Mutating a nanobody against a bacterial ATP-binding protein

The target is an ATP-binding protein from Gammaproteobacteria: MSQVLKLEIDSQLSNTTLVAMAVRGVCAMTTLSPVEINRLELCLVEIVNNAIEHAYENEAGHPVEVCINLDKTMMNISVSDWGQSIPDDVMQNKTEMVVDPEHPEAWLCSGRGLHIVNKLMDQVTYESNQDKNSFIMKKELRH

The starting nanobody, numbered sequentially along its chain, is: DVQLVESGGGLVQPGGSLRLSCAASESISGFNSLAWYRQGPGEQRELVAVIYNEHPINYADSVKGRFTISRDNAKNMVYLLMSNLRPEDTAVYYCNRIRRDPWGQGTQVTVSS

Predicted structure:
Amino acid sequence: MSQVLKLEIDSQLSNTTLVAMAVRGVCAMTTLSPVEINRLELCLVEIVNNAIEHAYENEAGHPVEVCINLDKTMMNISVSDWGQSIPDDVMQNKTEMVVDPEHPEAWLCSGRGLHIVNKLMDQVTYESNQDKNSFIMKKELRH
Amino acid sequence: DVQLVESGGGLVQPGGSLRLSCAASESISGFNSLAWYRQGPGEQRELVAVIYNEHPINYADSVKGRFTISRDNAKNMVYLLMSNLRPEDTAVYYCNRIRRDPWGQGTQVTVSS
């Protein structure tokens, strides 16, 4: 039996903390260690900020949807937006780029967060269907 | 390769009304979001209204209560009904998905006495 939580925030960077706190609460129900939870939160913030900064170009008034599916063996987290998709060549190039320190928003789009997420999660995929974009992260839960 | 073509602009007096139309070259029923933007002289393009399939319609504060966005999936049309127009509404209006290249030519709305 799976449990589902769906959260939605407006596309303002100041709202990312609300989602992060909610997801930490769900993680507390799992076997994840505090270190794993802290790192997952950081990656979630990176992915949510990517949706706001890349997909919506910091334009407020758009939804960012976070869906958590939790069962006994798996935690699935998806982050969805309806903005501009990430080009395939950017997704395939996971090499960290040198970024201008005066433009920290470019660090979020550089793929650095994706690299960390791939180390922490068992699977990370990106889907773009029609005009809905989703990052889907899966973590196997230990018994 | 969806083309969106704006029409319905024109010269109107303050307090007047216009309905803008946006015709799509193919079905829009699969689009989760459609929006109207506008760009005044020397300004950046700004979001005016966006209609989603599964979320509330969002309007810029400056147009709330005066403008209404709608879509007709059967006719592949998006509309912007503008009422109680003001001189600051003067702009080129564009129909698009959320900030997707390329943009159409737009349709000019001029509010002047």
């Amino acid at each position: 039996m799976s449990q589902v939580l769906k959260l939605e925030i407006d596309s303002q960077l100041s709202n990312t903390t609300l989602v992060a706190m909610a997801v930490r609460g769900v993680c507390a129900m799992t076997t994840l260690s505090p270190v794993e939870i802290n790192r997952l939160e950081l990656c979630l913030v990176e992915i949510v900020n990517n949706a706001i900064e890349h997909a919506y170009e910091n334009e407020a008034g758009h939804p960012v949807e976070v869906c958590i599916n939790l069962d006994k063996t798996m935690m699935n987290i998806s982050v969805s937006d309806w903005g501009q998709s990430i080009p395939d060549d950017v997704m395939q190039n996971k090499t960290e780029m040198v970024v201008d320190p005066e433009h920290p928003e470019a660090w979020l789009c550089s793929g650095r967060g994706l690299h960390i997420v791939n180390k922490l999660m068992d699977q990370v995929t990106y889907e773009s269907n029609q005009d809905k974009n989703s990052f889907i992260m899966k973590k196997e839960l230990r018994h | 390769d969806v083309q969106l073509v704006e029409s319905g602009g024109g010269l109107v007096q303050p307090g007047g009304s216009l309905r803008l139309s946006c015709a799509a070259s193919e079905s829009i029923s699969g689009f989760n979001s459609l929006a109207w933007y506008r760009q005044g002289p020397g300004e950046q393009r700004e979001l005016v209204a966006v209609i989603y399939n599964e979320h509330p319609i969002n309007y810029a504060d400056s147009v709330k209560g005066r403008f209404t966005i709608s879509r007709d999936n059967a006719k592949n049309m998006v509309y912007l009904l503008m009422s109680n127009l003001r001189p600051e509404d003067t702009a080129v209006y564009y129909c698009n998905r959320i900030r997707r290249d390329p943009w159409g030519q737009g349709t000019q709305v001029t509010v002047s006495s």

All structures and binding effects described here are computed predictions, and none has been measured.

Trial 1. What does N32->K, in the binder's CDR1 loop, do to the starting design?

Result: The variant is predicted to bind worse. N32 rests against target W82 and D131, and its backbone hydrogen-bonds to D131. The lysine variant cannot be placed reliably on the target, so the cause is unclear. The starting design remains the reference, the best design so far.

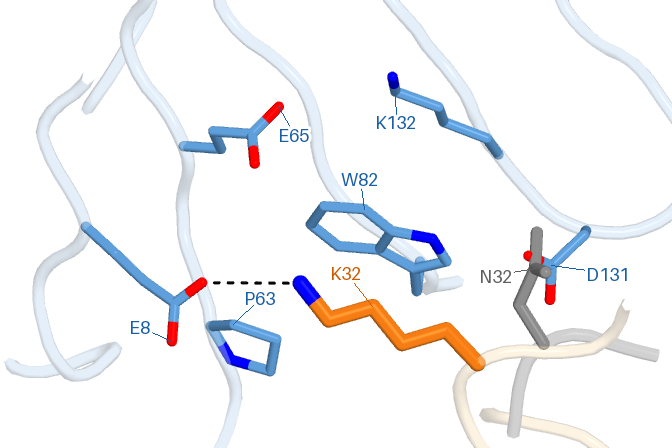
N32->K near target W82, D131 and K132, with the old side chain gray, the new one orange and target residues blue. The close-ups each come from a single predicted structure, whose polar contacts are dashed; the text goes by what most predictions agree on, which may be fewer bonds.

Trial 2. How does R100->L in CDR3 fare?

Result: This is a predicted gain, and the variant becomes the reference. Leucine keeps arginine's contact with target Q84 but gives up its hydrogen bond to the target G83 backbone. Elsewhere, binder N32 gains a hydrogen bond to target N133, binder S33 bonds to the target W82 backbone, and binder V50 meets target H62, while binder R99 loses its salt bridge to target E57. The benefit may come from this wider adjustment more than from leucine itself.

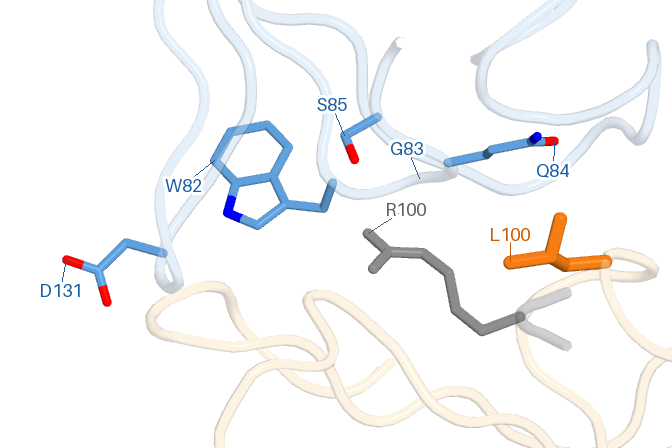
R100->L beside target G83, Q84 and S85.

Trial 3. What follows from G30->L in CDR1?

Result: A large predicted loss follows. G30 only grazes target Q130, and with leucine no dependable binding pose emerges. Glycine takes little room and allows unusual backbone angles, either of which this loop may need.

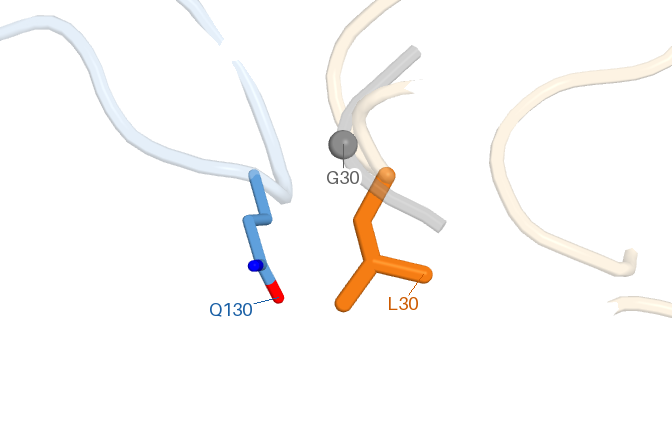
G30->L near target Q130, with the variant overlaid on the earlier design's pose.

Trial 4. Does R99->Y in CDR3 help or hurt?

Result: The variant is predicted to bind far worse. R99 lies along target E57 and E59 and forms a salt bridge with E59. The tyrosine variant has no reliable placement, plausibly because a neutral ring cannot balance this acidic patch.

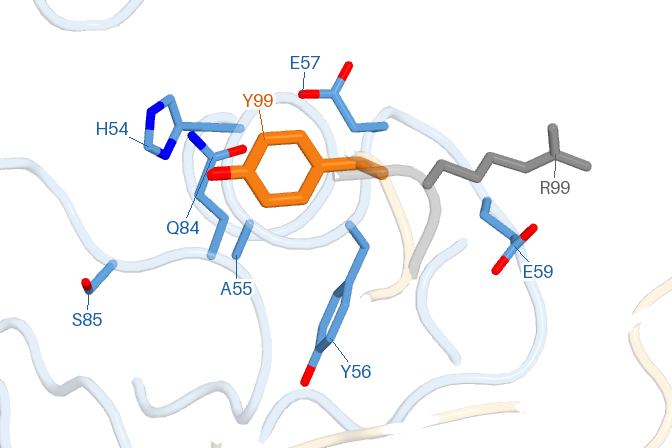
R99->Y near target Y56, E57 and E59, with the variant overlaid on the earlier design's pose.

Trial 5. What happens when Y52->Q and N53->R are made together in CDR2?

Result: Predicted binding falls sharply. Y52 hydrogen-bonds to target H62 and rests against target P63 and W82. N53 touches target Q130 and D131, bonding to the Q130 backbone and, through its own backbone, to target W82. The variant's pose is too uncertain to show new contacts, and neither mutation can be blamed alone.

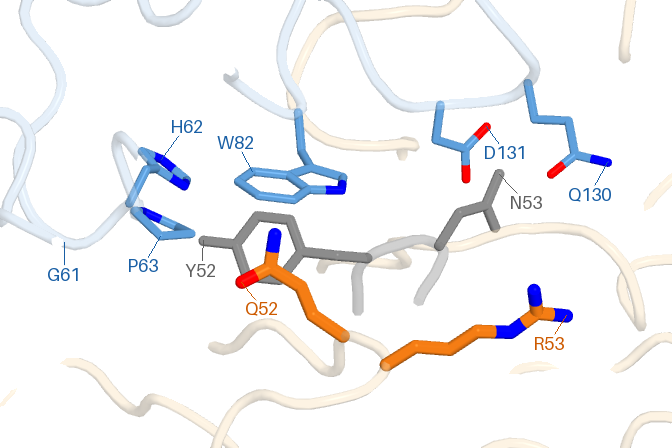
Y52->Q and N53->R among target H62, P63, W82, Q130 and D131.

Trial 6. How does R99->I compare with the reference?

Result: It is predicted to bind far worse. Isoleucine cannot reproduce arginine's salt bridge to target E59, and no convincing complex is modelled. A branched hydrocarbon seems to suit the target's glutamates as poorly as an aromatic ring.

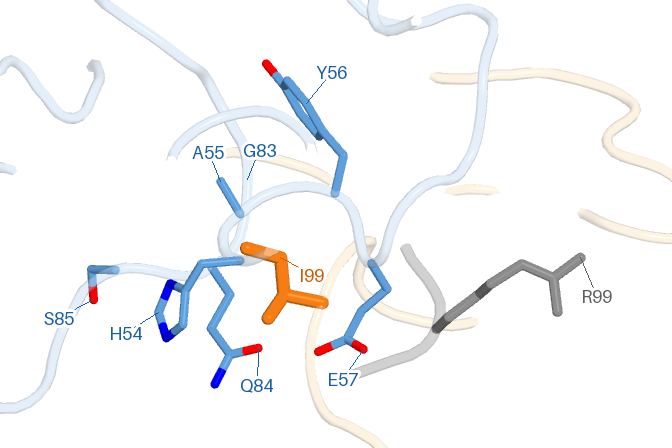
R99->I near target Y56, E57 and Q84, with the variant overlaid on the earlier design's pose.

Trial 7. What is the effect of E54->G in CDR2?

Result: The variant is predicted to bind better. E54 sits against target D131, bringing negative charges close together, whereas glycine only brushes target W82. Relief of that repulsion is the likely explanation, so losing a contact can be useful. The reference now carries R100->L and E54->G.

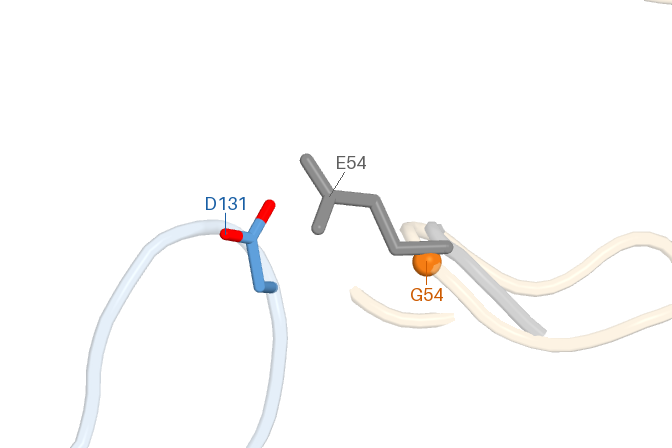
E54->G beside target D131.

Trial 8. Where do G54->L and L100->F together lead?

Result: They bring a large predicted loss. In the reference, G54 lightly touches target W82 and L100 leans on target Q84. Both mutations add bulk, which may be hard to accommodate, but the variant has no trustworthy pose and their effects cannot be separated.

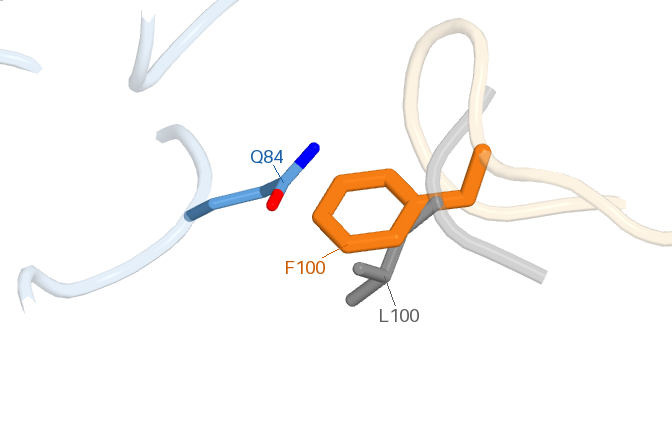
L100->F near target Q84, with the variant overlaid on the earlier design's pose.

Trial 9. What does R99->V do?

Result: The design is predicted to bind far worse. Valine is short and uncharged, so it probably cannot replace arginine's reach across target E57 and E59 or its attraction to them. Where this variant would sit is unresolved.

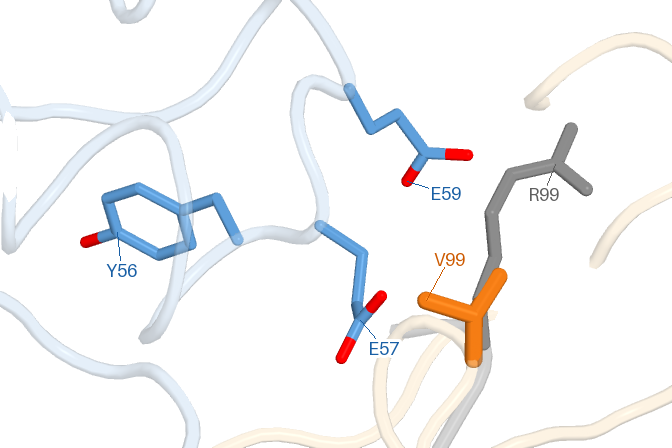
R99->V near target Y56, E57 and E59, with the variant overlaid on the earlier design's pose.

Trial 10. How does the binder respond to Y52->W?

Result: The predicted loss is large. Tyrosine combines a hydrogen bond to target H62 with packing against target P63 and W82. Tryptophan is larger and lacks the hydroxyl, and its variant cannot be positioned with confidence. This suggests that an aromatic ring alone is not enough here.

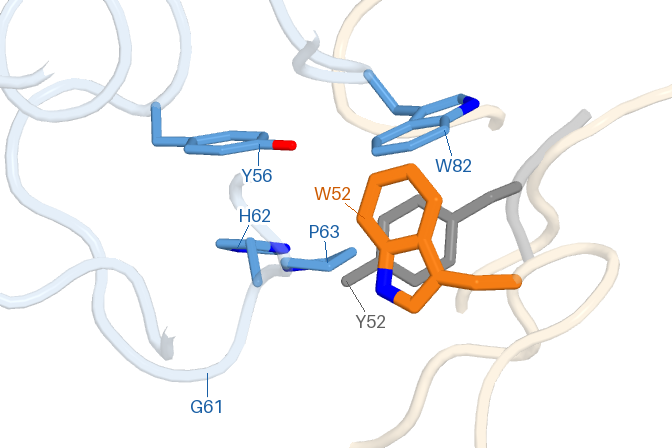
Y52->W among target H62, P63 and W82.

Trial 11. What does R99->I do now that the reference carries G54?

Result: Once more, it is predicted to bind far worse. The arginine that pairs with target E59 is gone, and no reliable pose is found. Removing a negative charge from CDR2 apparently does not lessen the need for R99.

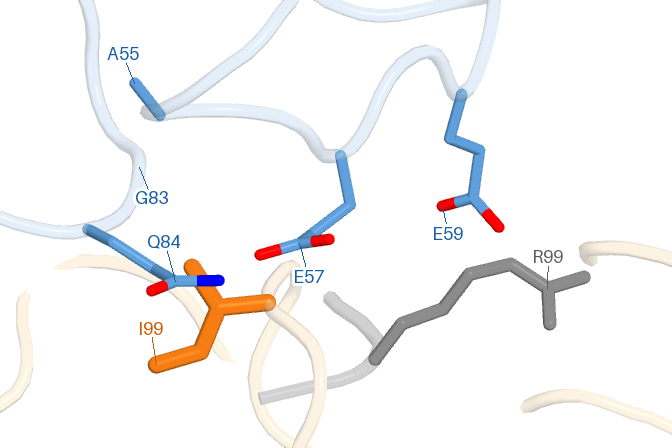
R99->I near target E57, E59 and Q84, with the variant overlaid on the earlier design's pose.

Trial 12. What comes of pairing F31->L in CDR1 with L100->F?

Result: The pair gives a predicted loss. The binder adopts a different pose, in which L31 has no lasting contact, whereas F31 grazes target Q130 in the reference. Binder position 100 trades its packing against target Q84 for glancing contact with target E53 and R112. Either mutation could be behind the move.

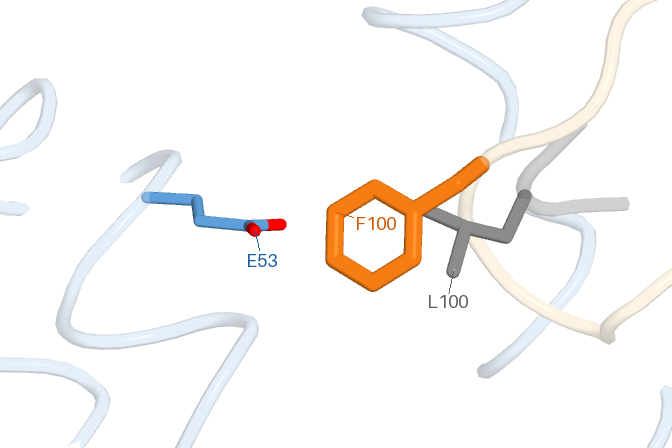
L100->F near target E53, with the old binder overlaid on the new pose.

Trial 13. What happens with N32->K and S33->A together in CDR1?

Result: The variant is predicted to bind better, and both mutations join the reference. Beforehand, N32 touches target W82 and hydrogen-bonds to target N133 and the G83 backbone. The longer lysine instead runs along target Q130, D131, K132 and N133 and bonds to the target N129 backbone. A33 loses serine's bond to the target W82 backbone and only skims that residue. A backbone hydrogen bond to target W82 also passes from binder N53 to G54, and N53 leaves target D131.

Since N32->K alone is a predicted loss in the starting design, lysine seems to depend on its surroundings. A33, G54 or L100 could each contribute to the difference.

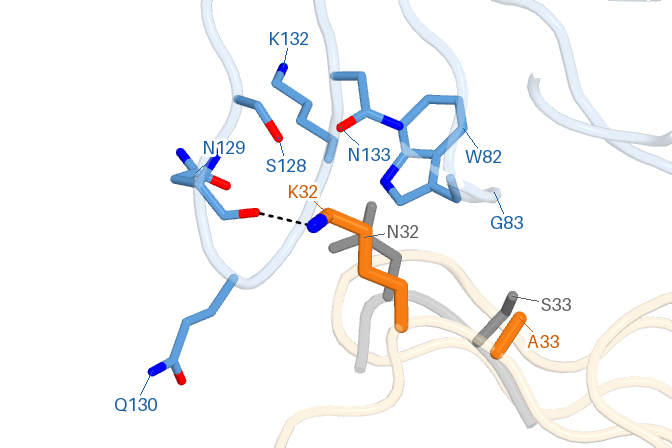
N32->K and S33->A near target W82, N129, Q130, K132 and N133.

Trial 14. How do V50->G in CDR2 and L100->T fare together?

Result: They are predicted to bind far worse than the reference. V50 rests on target H62 and L100 by now only brushes target Q84, while neither replacement keeps a steady contact. The pose shifts, with binder K32 and N53 losing their hold on target Q130 and binder G54 its bond to target W82. Removing valine may leave a gap, though this trial does not isolate it.

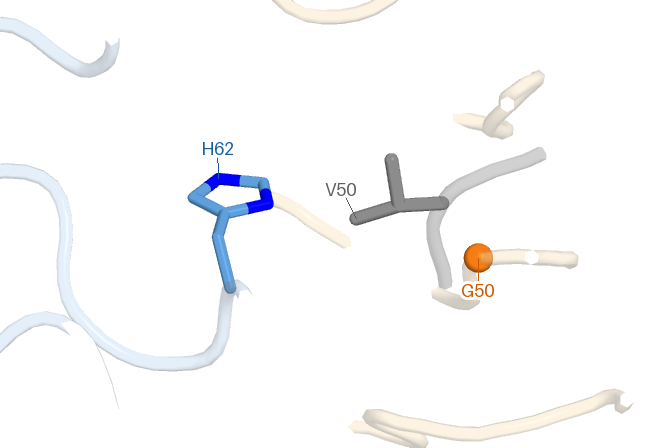
V50->G beside target H62.

Trial 15. What about N58->T in CDR2 combined with L100->R?

Result: This is a predicted gain, and the variant becomes the reference. Threonine gives up asparagine's hydrogen bond to the target G61 backbone and keeps only a light touch. The restored R100 packs against target Q84 and hydrogen-bonds to it, which leucine's side chain cannot do, and binder K32 gains a bond to target S128. These bonds may outweigh the one lost, but neither mutation earns the credit alone. Set beside trial 2, this suggests that the choice at position 100 depends on the rest of the binder.

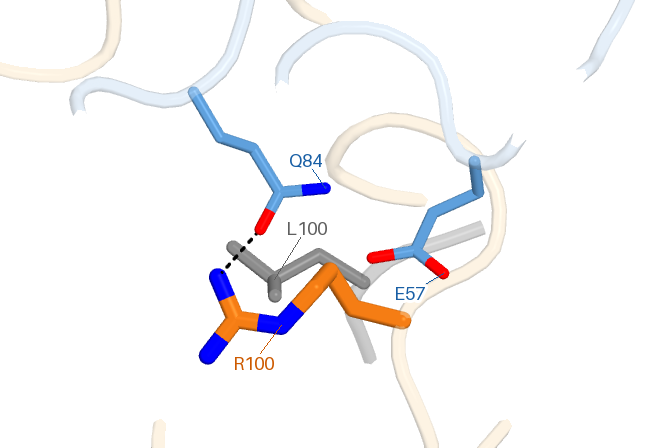
L100->R near target E57 and Q84.

Trial 16. What is the effect of F31->I?

Result: Predicted binding is about the same, and the reference keeps F31. Neither side chain stays in contact with the target, which probably explains why exchanging these hydrophobic residues matters little.

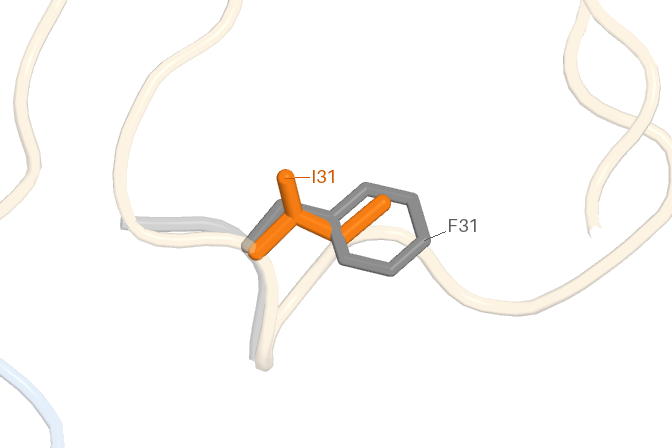
F31->I, with no target residue close enough to be drawn.

Trial 17. How does N53->D in CDR2 fare?

Result: It brings a large predicted loss. N53 hydrogen-bonds to the target Q130 backbone, while aspartate holds no steady contact. As the pose shifts, binder K32 lets go of target S128, N129 and Q130, instead touching target W82 and bonding through its backbone to target D131. Binder Y52 gains packing against target H62. Aspartate lacks asparagine's side-chain hydrogen bond donor and adds negative charge near target D131, and either could explain the loss.

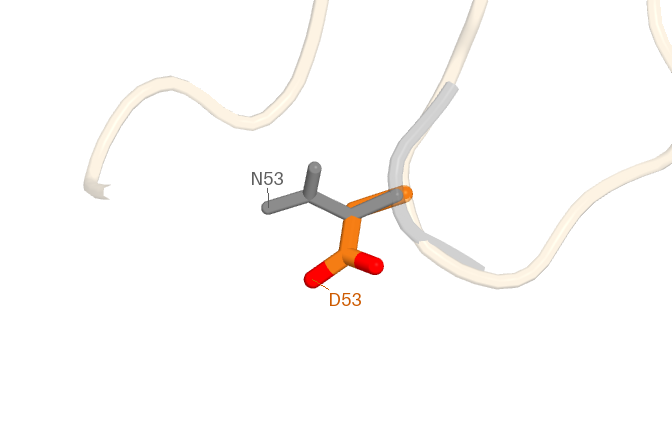
N53->D, with the old binder overlaid on the new pose and no target residue close enough to be drawn.

The best design overall comes from trial 15 and is predicted to bind far better than the start, with a confidently modelled interface. It carries N32->K, S33->A, E54->G and N58->T, with position 100 back at arginine.

Its sequence is: DVQLVESGGGLVQPGGSLRLSCAASESISGFKALAWYRQGPGEQRELVAVIYNGHPITYADSVKGRFTISRDNAKNMVYLLMSNLRPEDTAVYYCNRIRRDPWGQGTQVTVSS

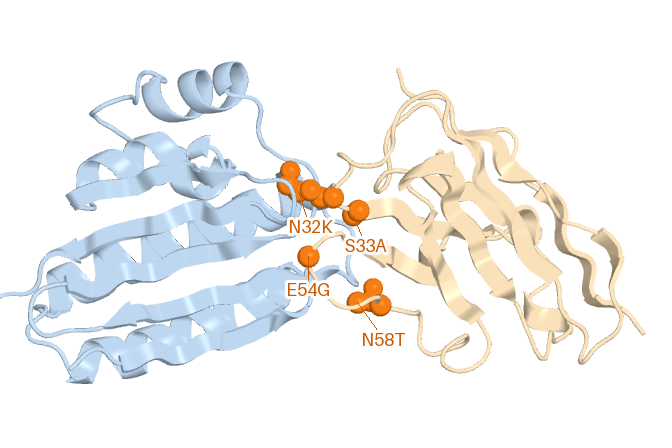
The whole final complex, with the target pale blue, the binder pale orange and the side chains that differ from the start as orange spheres.

The predictions favor a binder that respects this target's acidic loops. That means a long, positive arginine at binder position 99 facing target E57 and E59, and no negative charge at binder positions 53 and 54 near target D131. Asparagine at 53 bonds to the target Q130 backbone, and glycine at 54 offers its backbone to target W82. Binder position 52 favors tyrosine, whose ring and hydroxyl fit among target H62, P63 and W82, with hydrophobic binder V50 alongside. Binder K32, accompanied by A33, follows the target from S128 to N133, and binder R100, accompanied by T58, engages target Q84, though both preferences depend on context.

The modelled interface also rests on binder residues that are never varied: Y37 and L47 at target E59, H55 at target E8, P63 and W82, and I98 at target Y56 and H62. The predictions argue against tyrosine, isoleucine or valine at binder position 99, tryptophan at 52 and leucine at 30. Less certainly, because these come only in pairs, they also discourage leucine at 54, glycine at 50 and phenylalanine at 100.